The starting design is a 120-residue nanobody that lies against an actinomycete 2-amino-4-hydroxy-6-hydroxymethyldihydropteridine diphosphokinase, using its framework as well as its three CDRs. All structures and binding outcomes here are computed predictions, with nothing measured at the bench.

Target sequence: MTPLPGGRLVPPTRNTQAKLDRLARDEVRANETPQHSVAAILALGANLGNRAETLDAAVRDLSDVPGILEVTLSPVVDSVAVKLDGPDPDAPGYLNAVARVRTTLSPRDLLAAGAEIERAHGRERLERWGDRTLDIDIITYGDLEIETPTLTIPHPRAVERDFVLGPWWALDPDAILPGVGPVAELLRALQTTPIETERP

Starting nanobody: EVQLLESGGGEVQPGGSLRLSCAASGFTVSDFVMSWYRQAPGKQREWVSVILRNGGTVYAESVKGRFTISRDNAKNTLYLQMSSLRAEDTAVYYCARLRIHWSPYSYRSWGQGTLVTVKP

Structure prediction before any mutation:
Amino acid sequence: MTPLPGGRLVPPTRNTQAKLDRLARDEVRANETPQHSVAAILALGANLGNRAETLDAAVRDLSDVPGILEVTLSPVVDSVAVKLDGPDPDAPGYLNAVARVRTTLSPRDLLAAGAEIERAHGRERLERWGDRTLDIDIITYGDLEIETPTLTIPHPRAVERDFVLGPWWALDPDAILPGVGPVAELLRALQTTPIETERP
Amino acid sequence: EVQLLESGGGEVQPGGSLRLSCAASGFTVSDFVMSWYRQAPGKQREWVSVILRNGGTVYAESVKGRFTISRDNAKNTLYLQMSSLRAEDTAVYYCARLRIHWSPYSYRSWGQGTLVTVKP
């Protein structure tokens, strides 16, 4: 039943009911504690202060979370902050990496752990900017494909983010973005013509 | 508001060709990452091909060299040209718009599918 303004109910259509059923299943899967540990890919970004130290601290914090068993950090890449109108040379740059973690946490508990680490680093920067200095996003959680209002896995924007796909490929050349394709192939598809890739 | 309508399916002999179409409304296809999936009876839905906003394309290994994804921005339509069809290509084919922005009501948008049957 879908309420309307004023409290009246309208029976759901078959399309609406199918979407509600998929949402309910995905919410269950988002909260399910796995029977065996799962490899997940997290995207890390740091944009203020000593960004390399921020990334290193994030890896240590992740390693201390009960239920995170292993953390492996990719090579780190620089990126320029981009707004809707294009690159902004006056905005702070980012350092980006991915972390492969092995975890027994549910997807939702992993998200919560990442969010807590982000908050700890955001508080350390309040007196300068008031914004977070660290972003942690779940990119993949095993082969899971879910869509809920608060968590979508694989991360919906990963497919075109070279600052995620590049470090991920460097960490695992055989990586697959579930439901989309091989990371190496996605990186190639993001590149310009082959002639341009011959230059440093 | 977003609608995807697949068409072009049918029965075909092995080695034959079909072109699938996905007419889109409520959005511009070139503004999104667009993809084809398929689902054979009794199997999980599997990814077939993707076209990125810049026009770059990626294919599943099982269809590479036989299938071509493309789009016609003037018609706001996504295509899948299939050739050298095999019995294992029998499936319902779905086009999809992949989500690139978060929204509480925004899911990967799917069409209803079009059936492709390759006779044994």

Residues are numbered sequentially along each chain, not by an antibody scheme. In the nanobody's framework, Tyr37 and Trp47 meet the target's Gly179–Pro182 loop, and Lys64 pairs with Glu185. From CDR2, Leu52, Asn54 and Val58 line the target helix carrying Glu185 to Leu190, while Arg53 forms a salt bridge with Glu160. Val33 of CDR1 rests against target Val159 and Glu160. CDR3 reaches the target's Glu145–Thr152 stretch through Arg99, Trp102, Tyr107 and Arg108. Each mutant is made from, and compared with, the best design so far, called the parent.

The first mutant, Ile100→Asp with Tyr107→Lys in CDR3, is a poorer predicted binder. In the parent, Ile100 grazes target Pro156 and Arg157, and Tyr107 lies against Glu147. The new charges look complementary to Arg157 and Glu147 on paper, but the mutant has no reliable pose in which to see either pairing. The starting design remains the parent.

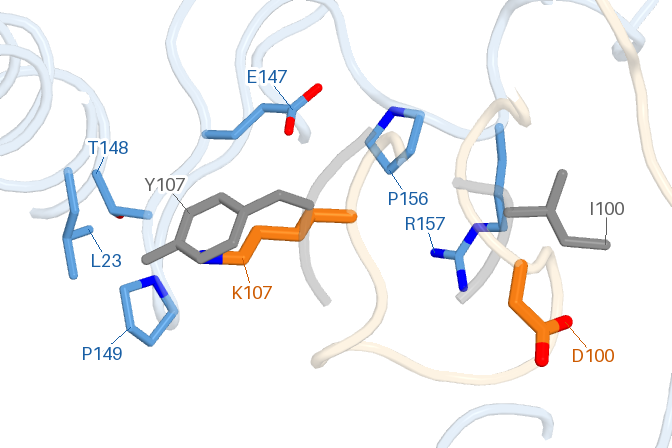
Ile100→Asp and Tyr107→Lys near target Glu147, Pro156 and Arg157, with old side chains gray, new ones orange and target residues blue. Throughout, dashed lines are the polar contacts of just the one model drawn; only those that persist from model to model count as bonds in the text.

With His101→Asp and Trp102→Tyr, also in CDR3, predicted affinity rises sharply. The tryptophan contacts target Pro149 and hydrogen-bonds to its backbone, whereas the tyrosine lies across Thr150, Leu151, Thr152 and Pro156 and bonds to the Thr152 backbone. Asp101 brushes Pro156 and Arg157, where histidine has no stable contact. The smaller ring may fit this surface better, and an acid may suit the nearby arginine, but their shares cannot be separated. Both are carried forward.

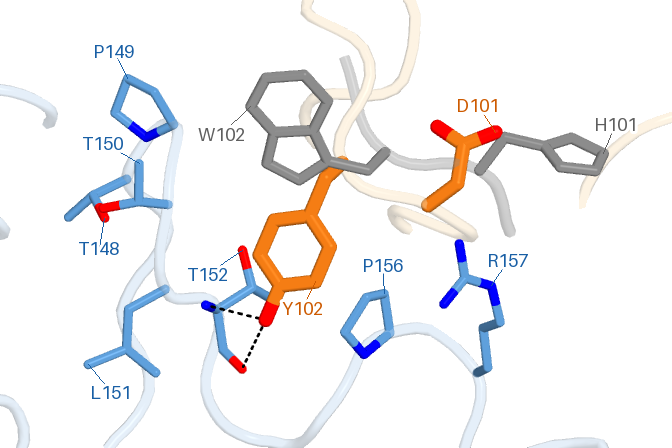
His101→Asp and Trp102→Tyr beside target Pro149 to Thr152, Pro156 and Arg157.

Leu52→Ile with Asn54→Thr in CDR2 leaves predicted affinity about level. Ile52 keeps leucine's contacts with target Ala189 and Leu190 and adds Glu160, while Thr54 gives up asparagine's hydrogen bond to the Leu190 backbone. A gain may offset a loss, or neither may matter much. The parent is unchanged.

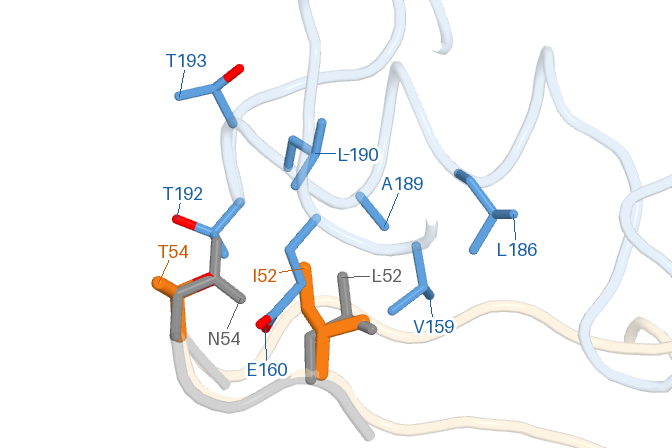
Leu52→Ile and Asn54→Thr with target Glu160, Ala189 and Leu190.

Combining Arg53→Lys in CDR2 with Ile100→Leu gives a much poorer predicted binder, which is set aside. Arg53 holds target Glu160 through packing, a salt bridge and a backbone hydrogen bond, while Ile100 is only at the edge of contact. The mutant cannot be placed with confidence. Lysine keeps the charge but lacks arginine's flat, multi-donor guanidinium group, a plausible cause, though Leu100 may contribute.

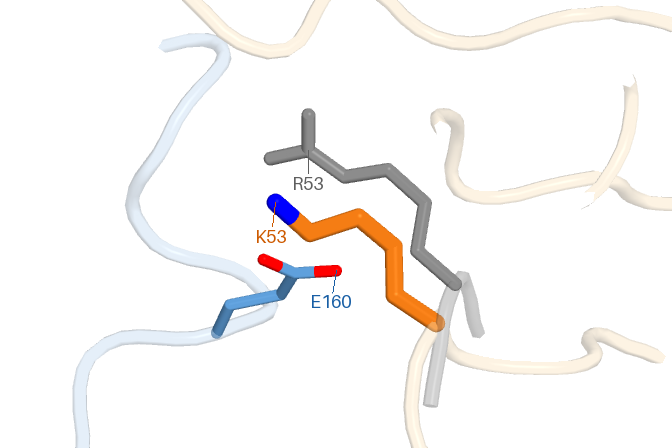
Arg53→Lys opposite target Glu160.

Val50→Phe in CDR2, paired with Ile100→Asp, makes predicted affinity fall steeply. Val50 lies just within reach of target Val180 and Leu186, so a phenyl ring could either fill a gap or crowd it. No dependable pose emerges to settle that. Asp100 has now appeared in two poorer mutants, so phenylalanine cannot take the blame alone.

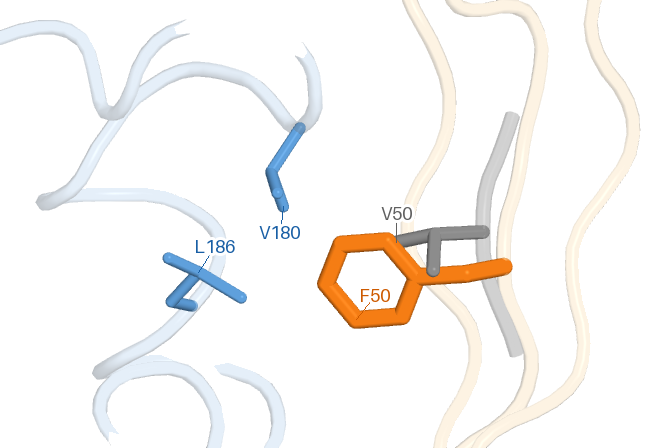
Val50→Phe beside target Val180 and Leu186.

The CDR3 mutant Tyr102→Asp with Tyr105→Ser is a better predicted binder and becomes the parent. The contacts do not explain why. Asp102 only skims target Pro149, Thr152 and Pro156, losing the ring's packing and hydrogen bond, and the binder's Arg108 loses its salt bridge to Glu147. Neither tyrosine nor serine at 105 touches the target consistently, so any effect there is presumably indirect.

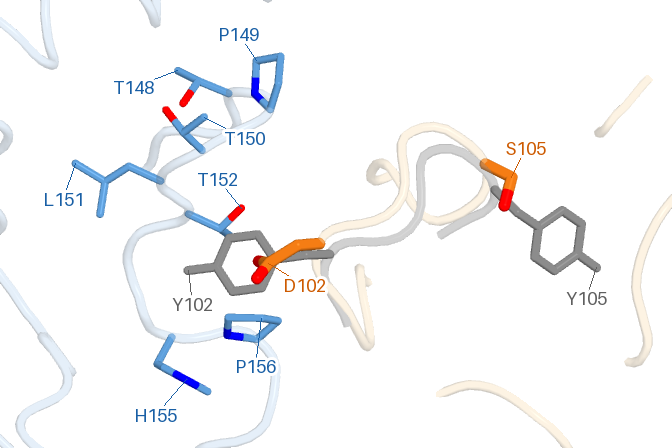
Tyr102→Asp and Tyr105→Ser with target Pro149 to Thr152 and Pro156.

Val33→Leu alone, in CDR1, lowers predicted affinity greatly. The longer side chain rests on target Val159 instead of Glu160. CDR2 changes too: Leu52 loses Ala189, and Asn54 trades its bond to the Leu190 backbone for contacts with target Thr193 and Ile195. Extra bulk at 33 seems to disturb how the neighboring loop meets the helix, and valine stays.

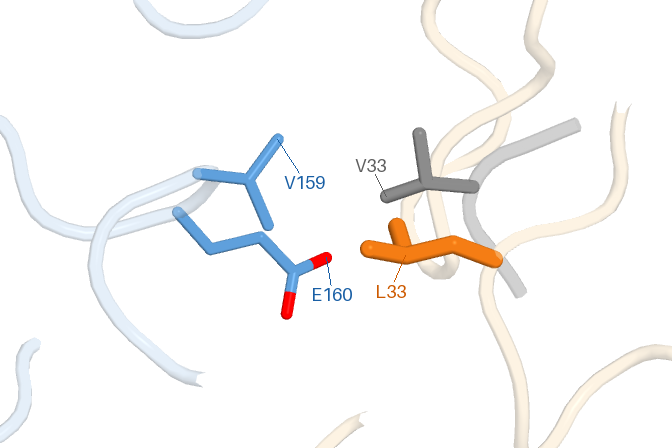
Val33→Leu against target Val159 and Glu160.

Arg99→Asn with Pro104→Leu in CDR3 produces a far poorer predicted binder. Arg99 lies against target Glu147, Thr152 and Pro156 and hydrogen-bonds to Thr152. Asn99 hardly reaches Pro156, and the nanobody shifts on the target. Position 104 has no lasting contact either way, but removing a proline can loosen a loop, so either substitution could be responsible.

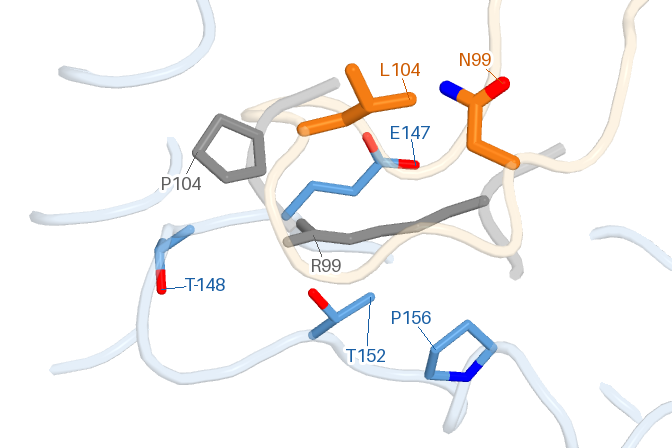
Arg99→Asn and Pro104→Leu with target Glu147, Thr152 and Pro156.

For the single substitution Leu52→Val, predicted affinity falls a long way. Valine contacts target Glu160 but no longer Ala189 or Leu190, and the binder's Val33 picks up Val159. Isoleucine kept both helix contacts in the earlier mutant, which suggests that valine, one carbon smaller, is too short for this nonpolar patch.

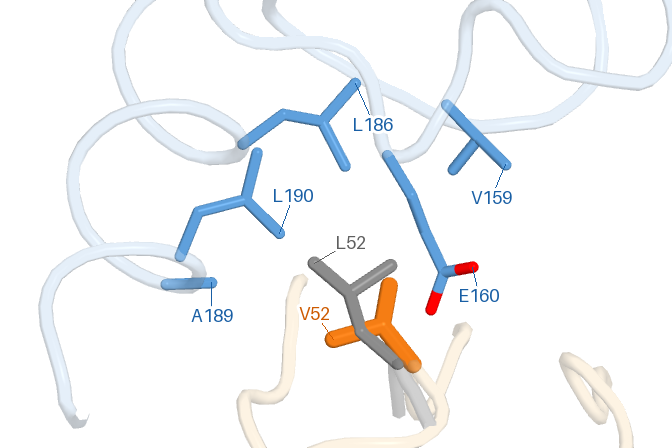
Leu52→Val among target Glu160, Ala189 and Leu190.

Val58→Met in CDR2 with Asp101→Arg in CDR3 is a much poorer predicted binder, with no trustworthy pose. In the parent, Val58 sits against target Glu185 and Leu186, and Asp101 is close to Arg157. Methionine may be too long for its site, and Arg101 would bring two positive charges together. This pair cannot distinguish those explanations.

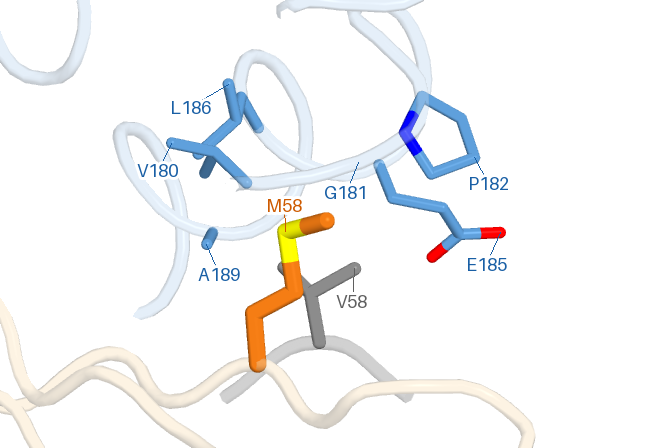
Val58→Met beside target Pro182, Glu185 and Leu186.

Arg99→Gly with Ile100→Thr makes little difference to predicted affinity, so the parent stays. Gly99 loses arginine's contacts apart from a light touch on target Pro156, and Thr100 just reaches Arg157. The nanobody repositions, bringing its Tyr107 onto Thr152 and Pro156 and its Val33 onto Val159. The tyrosine may compensate by covering surface that arginine vacates. In this combination, at least, Arg99 is dispensable.

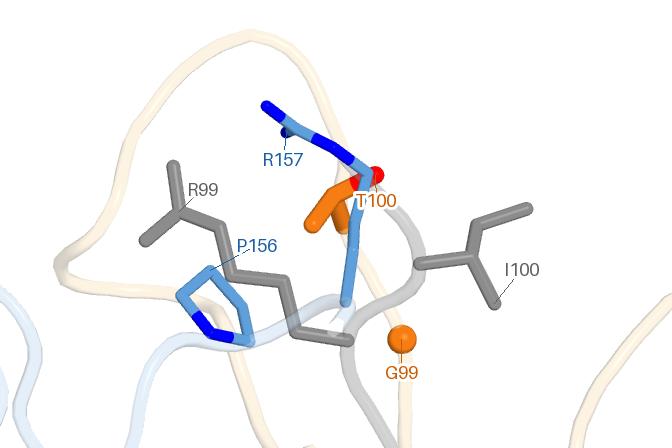
Arg99→Gly and Ile100→Thr near target Pro156 and Arg157, with the old binder laid onto the new pose.

Leu52→Tyr on its own makes the nanobody a much poorer predicted binder. The parent's leucine nestles against target Ala189 and Leu190, while the mutant settles into no clear binding mode. The large, hydroxyl-tipped ring is probably too bulky for the space beside the helix. Taken with the valine and isoleucine mutants, this suggests a narrow size window at 52, and leucine stays.

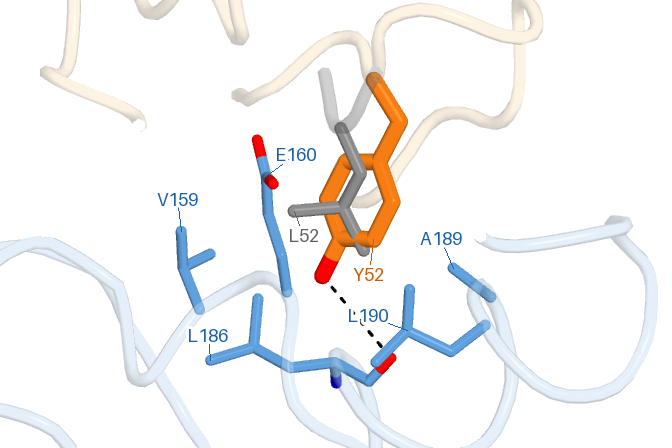
Leu52→Tyr among target Glu160, Leu186, Ala189 and Leu190.

When Val58→Met is paired with Tyr107→Ala, predicted affinity drops heavily and no convincing pose remains. Alanine removes the ring that lies on target Glu147 and Thr148, while methionine replaces the compact contact with Glu185 and Leu186. Both Met58 mutants fare badly, which casts suspicion on it, although each carries a second plausible cause.

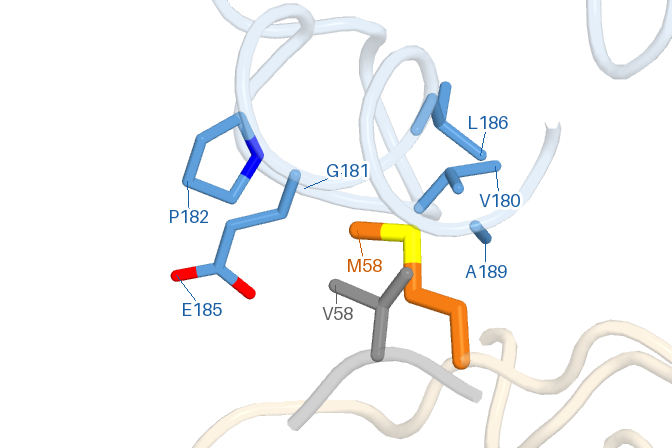
Val58→Met with target Val180 to Pro182, Glu185 and Leu186.

Asn54→Thr with Arg99→Ser gives a far poorer predicted binder. Thr54 keeps the hydrogen bond to the target's Ala189 backbone but loses the one to Leu190, and Ser99 retains only a glancing contact with Pro156. The pose shifts, with the binder's Tyr107 and Val33 gaining the same contacts as in the Gly99 mutant. Since that mutant and the earlier Thr54 mutant both hold level, contacts alone do not account for this loss.

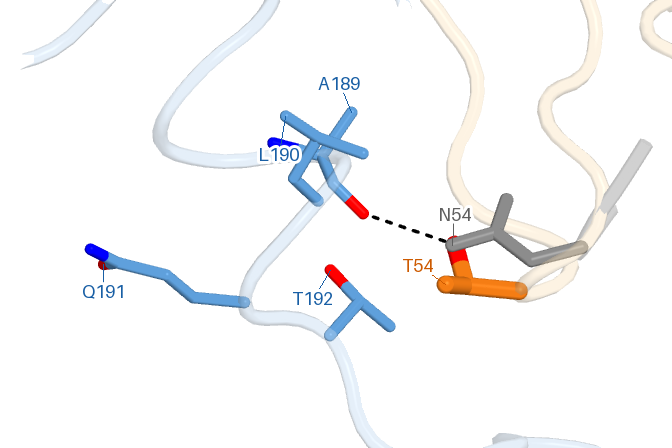
Asn54→Thr beside target Ala189 and Leu190.

Asp102→Tyr raises predicted affinity, and this mutant becomes the parent. The restored ring covers target Pro149 to Thr152 and Pro156 and again hydrogen-bonds to the Thr152 backbone. The binder's Arg108 regains its salt bridge with Glu147, though Arg99 stops packing against Thr152. This single change favors tyrosine over aspartate, probably for its broader contact. It also points to Ser105 as the source of the earlier gain, since only that residue now separates the parent from the Asp101/Tyr102 mutant it has overtaken.

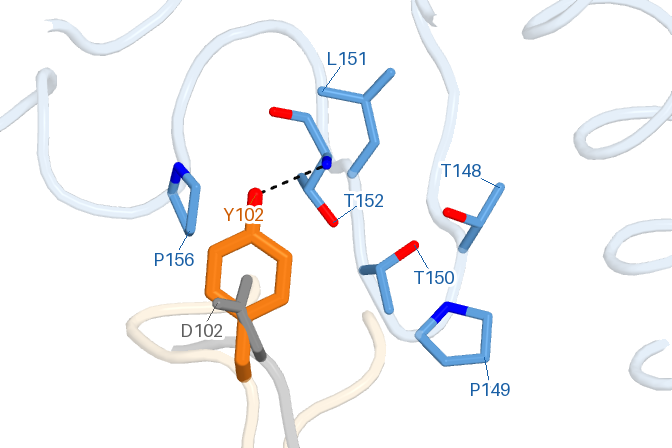
Asp102→Tyr across target Pro149 to Thr152 and Pro156.

The Tyr107→Arg mutant is a poorer predicted binder. Tyrosine rests on target Leu23, Glu147 and Thr148, whereas arginine makes only marginal contact with Glu147 despite its opposite charge. The nanobody moves and its Arg99 forms a salt bridge with Glu147, without making up the loss. The site appears to reward a ring's packing more than added positive charge.

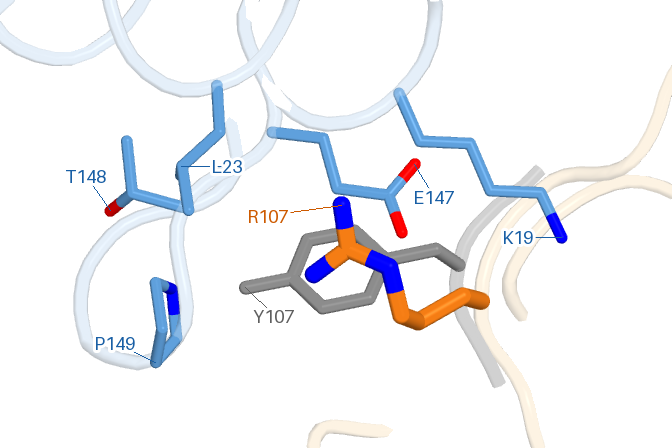
Tyr107→Arg near target Leu23, Glu147 and Thr148.

With Val33→Gly and Tyr102→Arg together, predicted affinity falls sharply, and the binding mode is left uncertain. Glycine removes the side chain that meets target Glu160. Arginine puts a flexible, charged group where tyrosine covers the uncharged Pro149–Thr152 stretch. Either could be costly, and neither is kept.

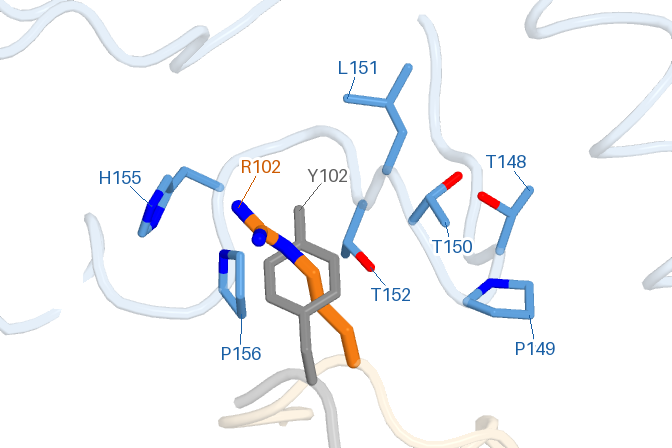
Tyr102→Arg beside target Pro149 to Thr152 and Pro156.

Asn54→His with Tyr107→His yields a much poorer predicted binder. His54 keeps the bond to the target's Ala189 backbone and adds packing on Leu190 and Thr193, but neighboring Leu52 loses Ala189. His107 only brushes target Lys19 and Glu147, while Arg99 gains a salt bridge to Glu147. The smaller, more polar ring may be an inadequate replacement for tyrosine, though the disturbance in CDR2 could also count.

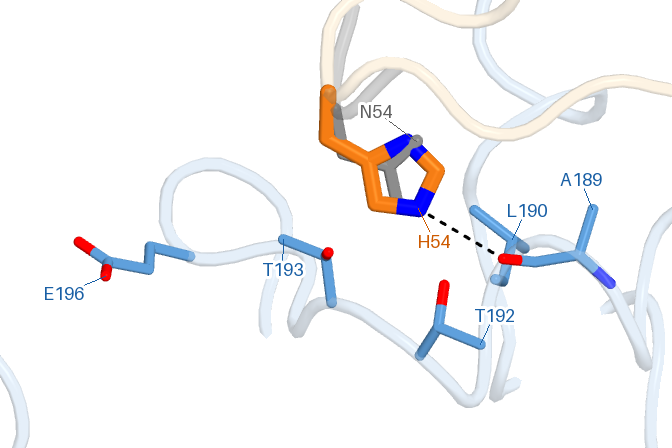
Asn54→His near target Ala189, Leu190 and Thr193.

The best design overall carries His101→Asp, Trp102→Tyr and Tyr105→Ser. It is a far better predicted binder than the start, and its interface is modelled with confidence.

Final nanobody: EVQLLESGGGEVQPGGSLRLSCAASGFTVSDFVMSWYRQAPGKQREWVSVILRNGGTVYAESVKGRFTISRDNAKNTLYLQMSSLRAEDTAVYYCARLRIDYSPSSYRSWGQGTLVTVKP

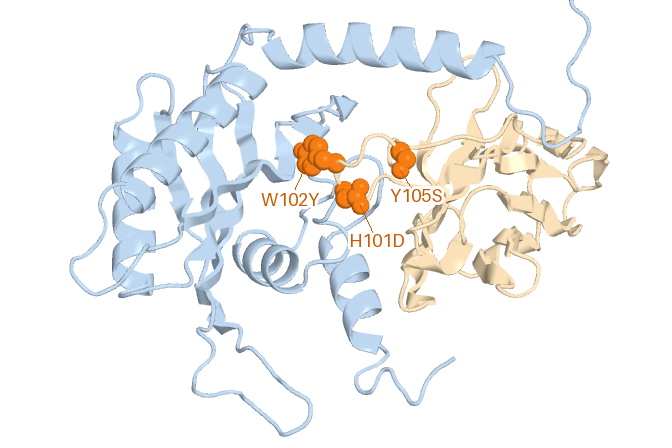
The final complex, with the target pale blue, the binder pale orange and the side chains that differ from the start as orange spheres.

Against this target, the predictions favor tyrosines at binder positions 102 and 107, the first covering Pro149–Thr152 and Pro156, the second lying on Leu23, Glu147 and Thr148. They also favor closely sized aliphatic residues: valine at 33 against Glu160, leucine or perhaps isoleucine at 52 against Ala189 and Leu190, and probably valine at 58. The target's acidic residues are met by Arg53, Lys64 and Arg108, and its Gly179–Pro182 loop by Tyr37 and Trp47, although of these five only Arg53 is varied. Serine is preferred to tyrosine at 105 without a steady contact, and Asp101 belongs to the best design without being tested alone.

The clearest things to avoid are leucine at 33, valine or tyrosine at 52, aspartate at 102 and arginine at 107, each of which is worse in predicted affinity in a single-residue comparison. Lys53, Met58 and Asp100 are suspect only from paired substitutions. Overall, the predictions favor side chains that fit the local shape over those that merely offer a complementary charge.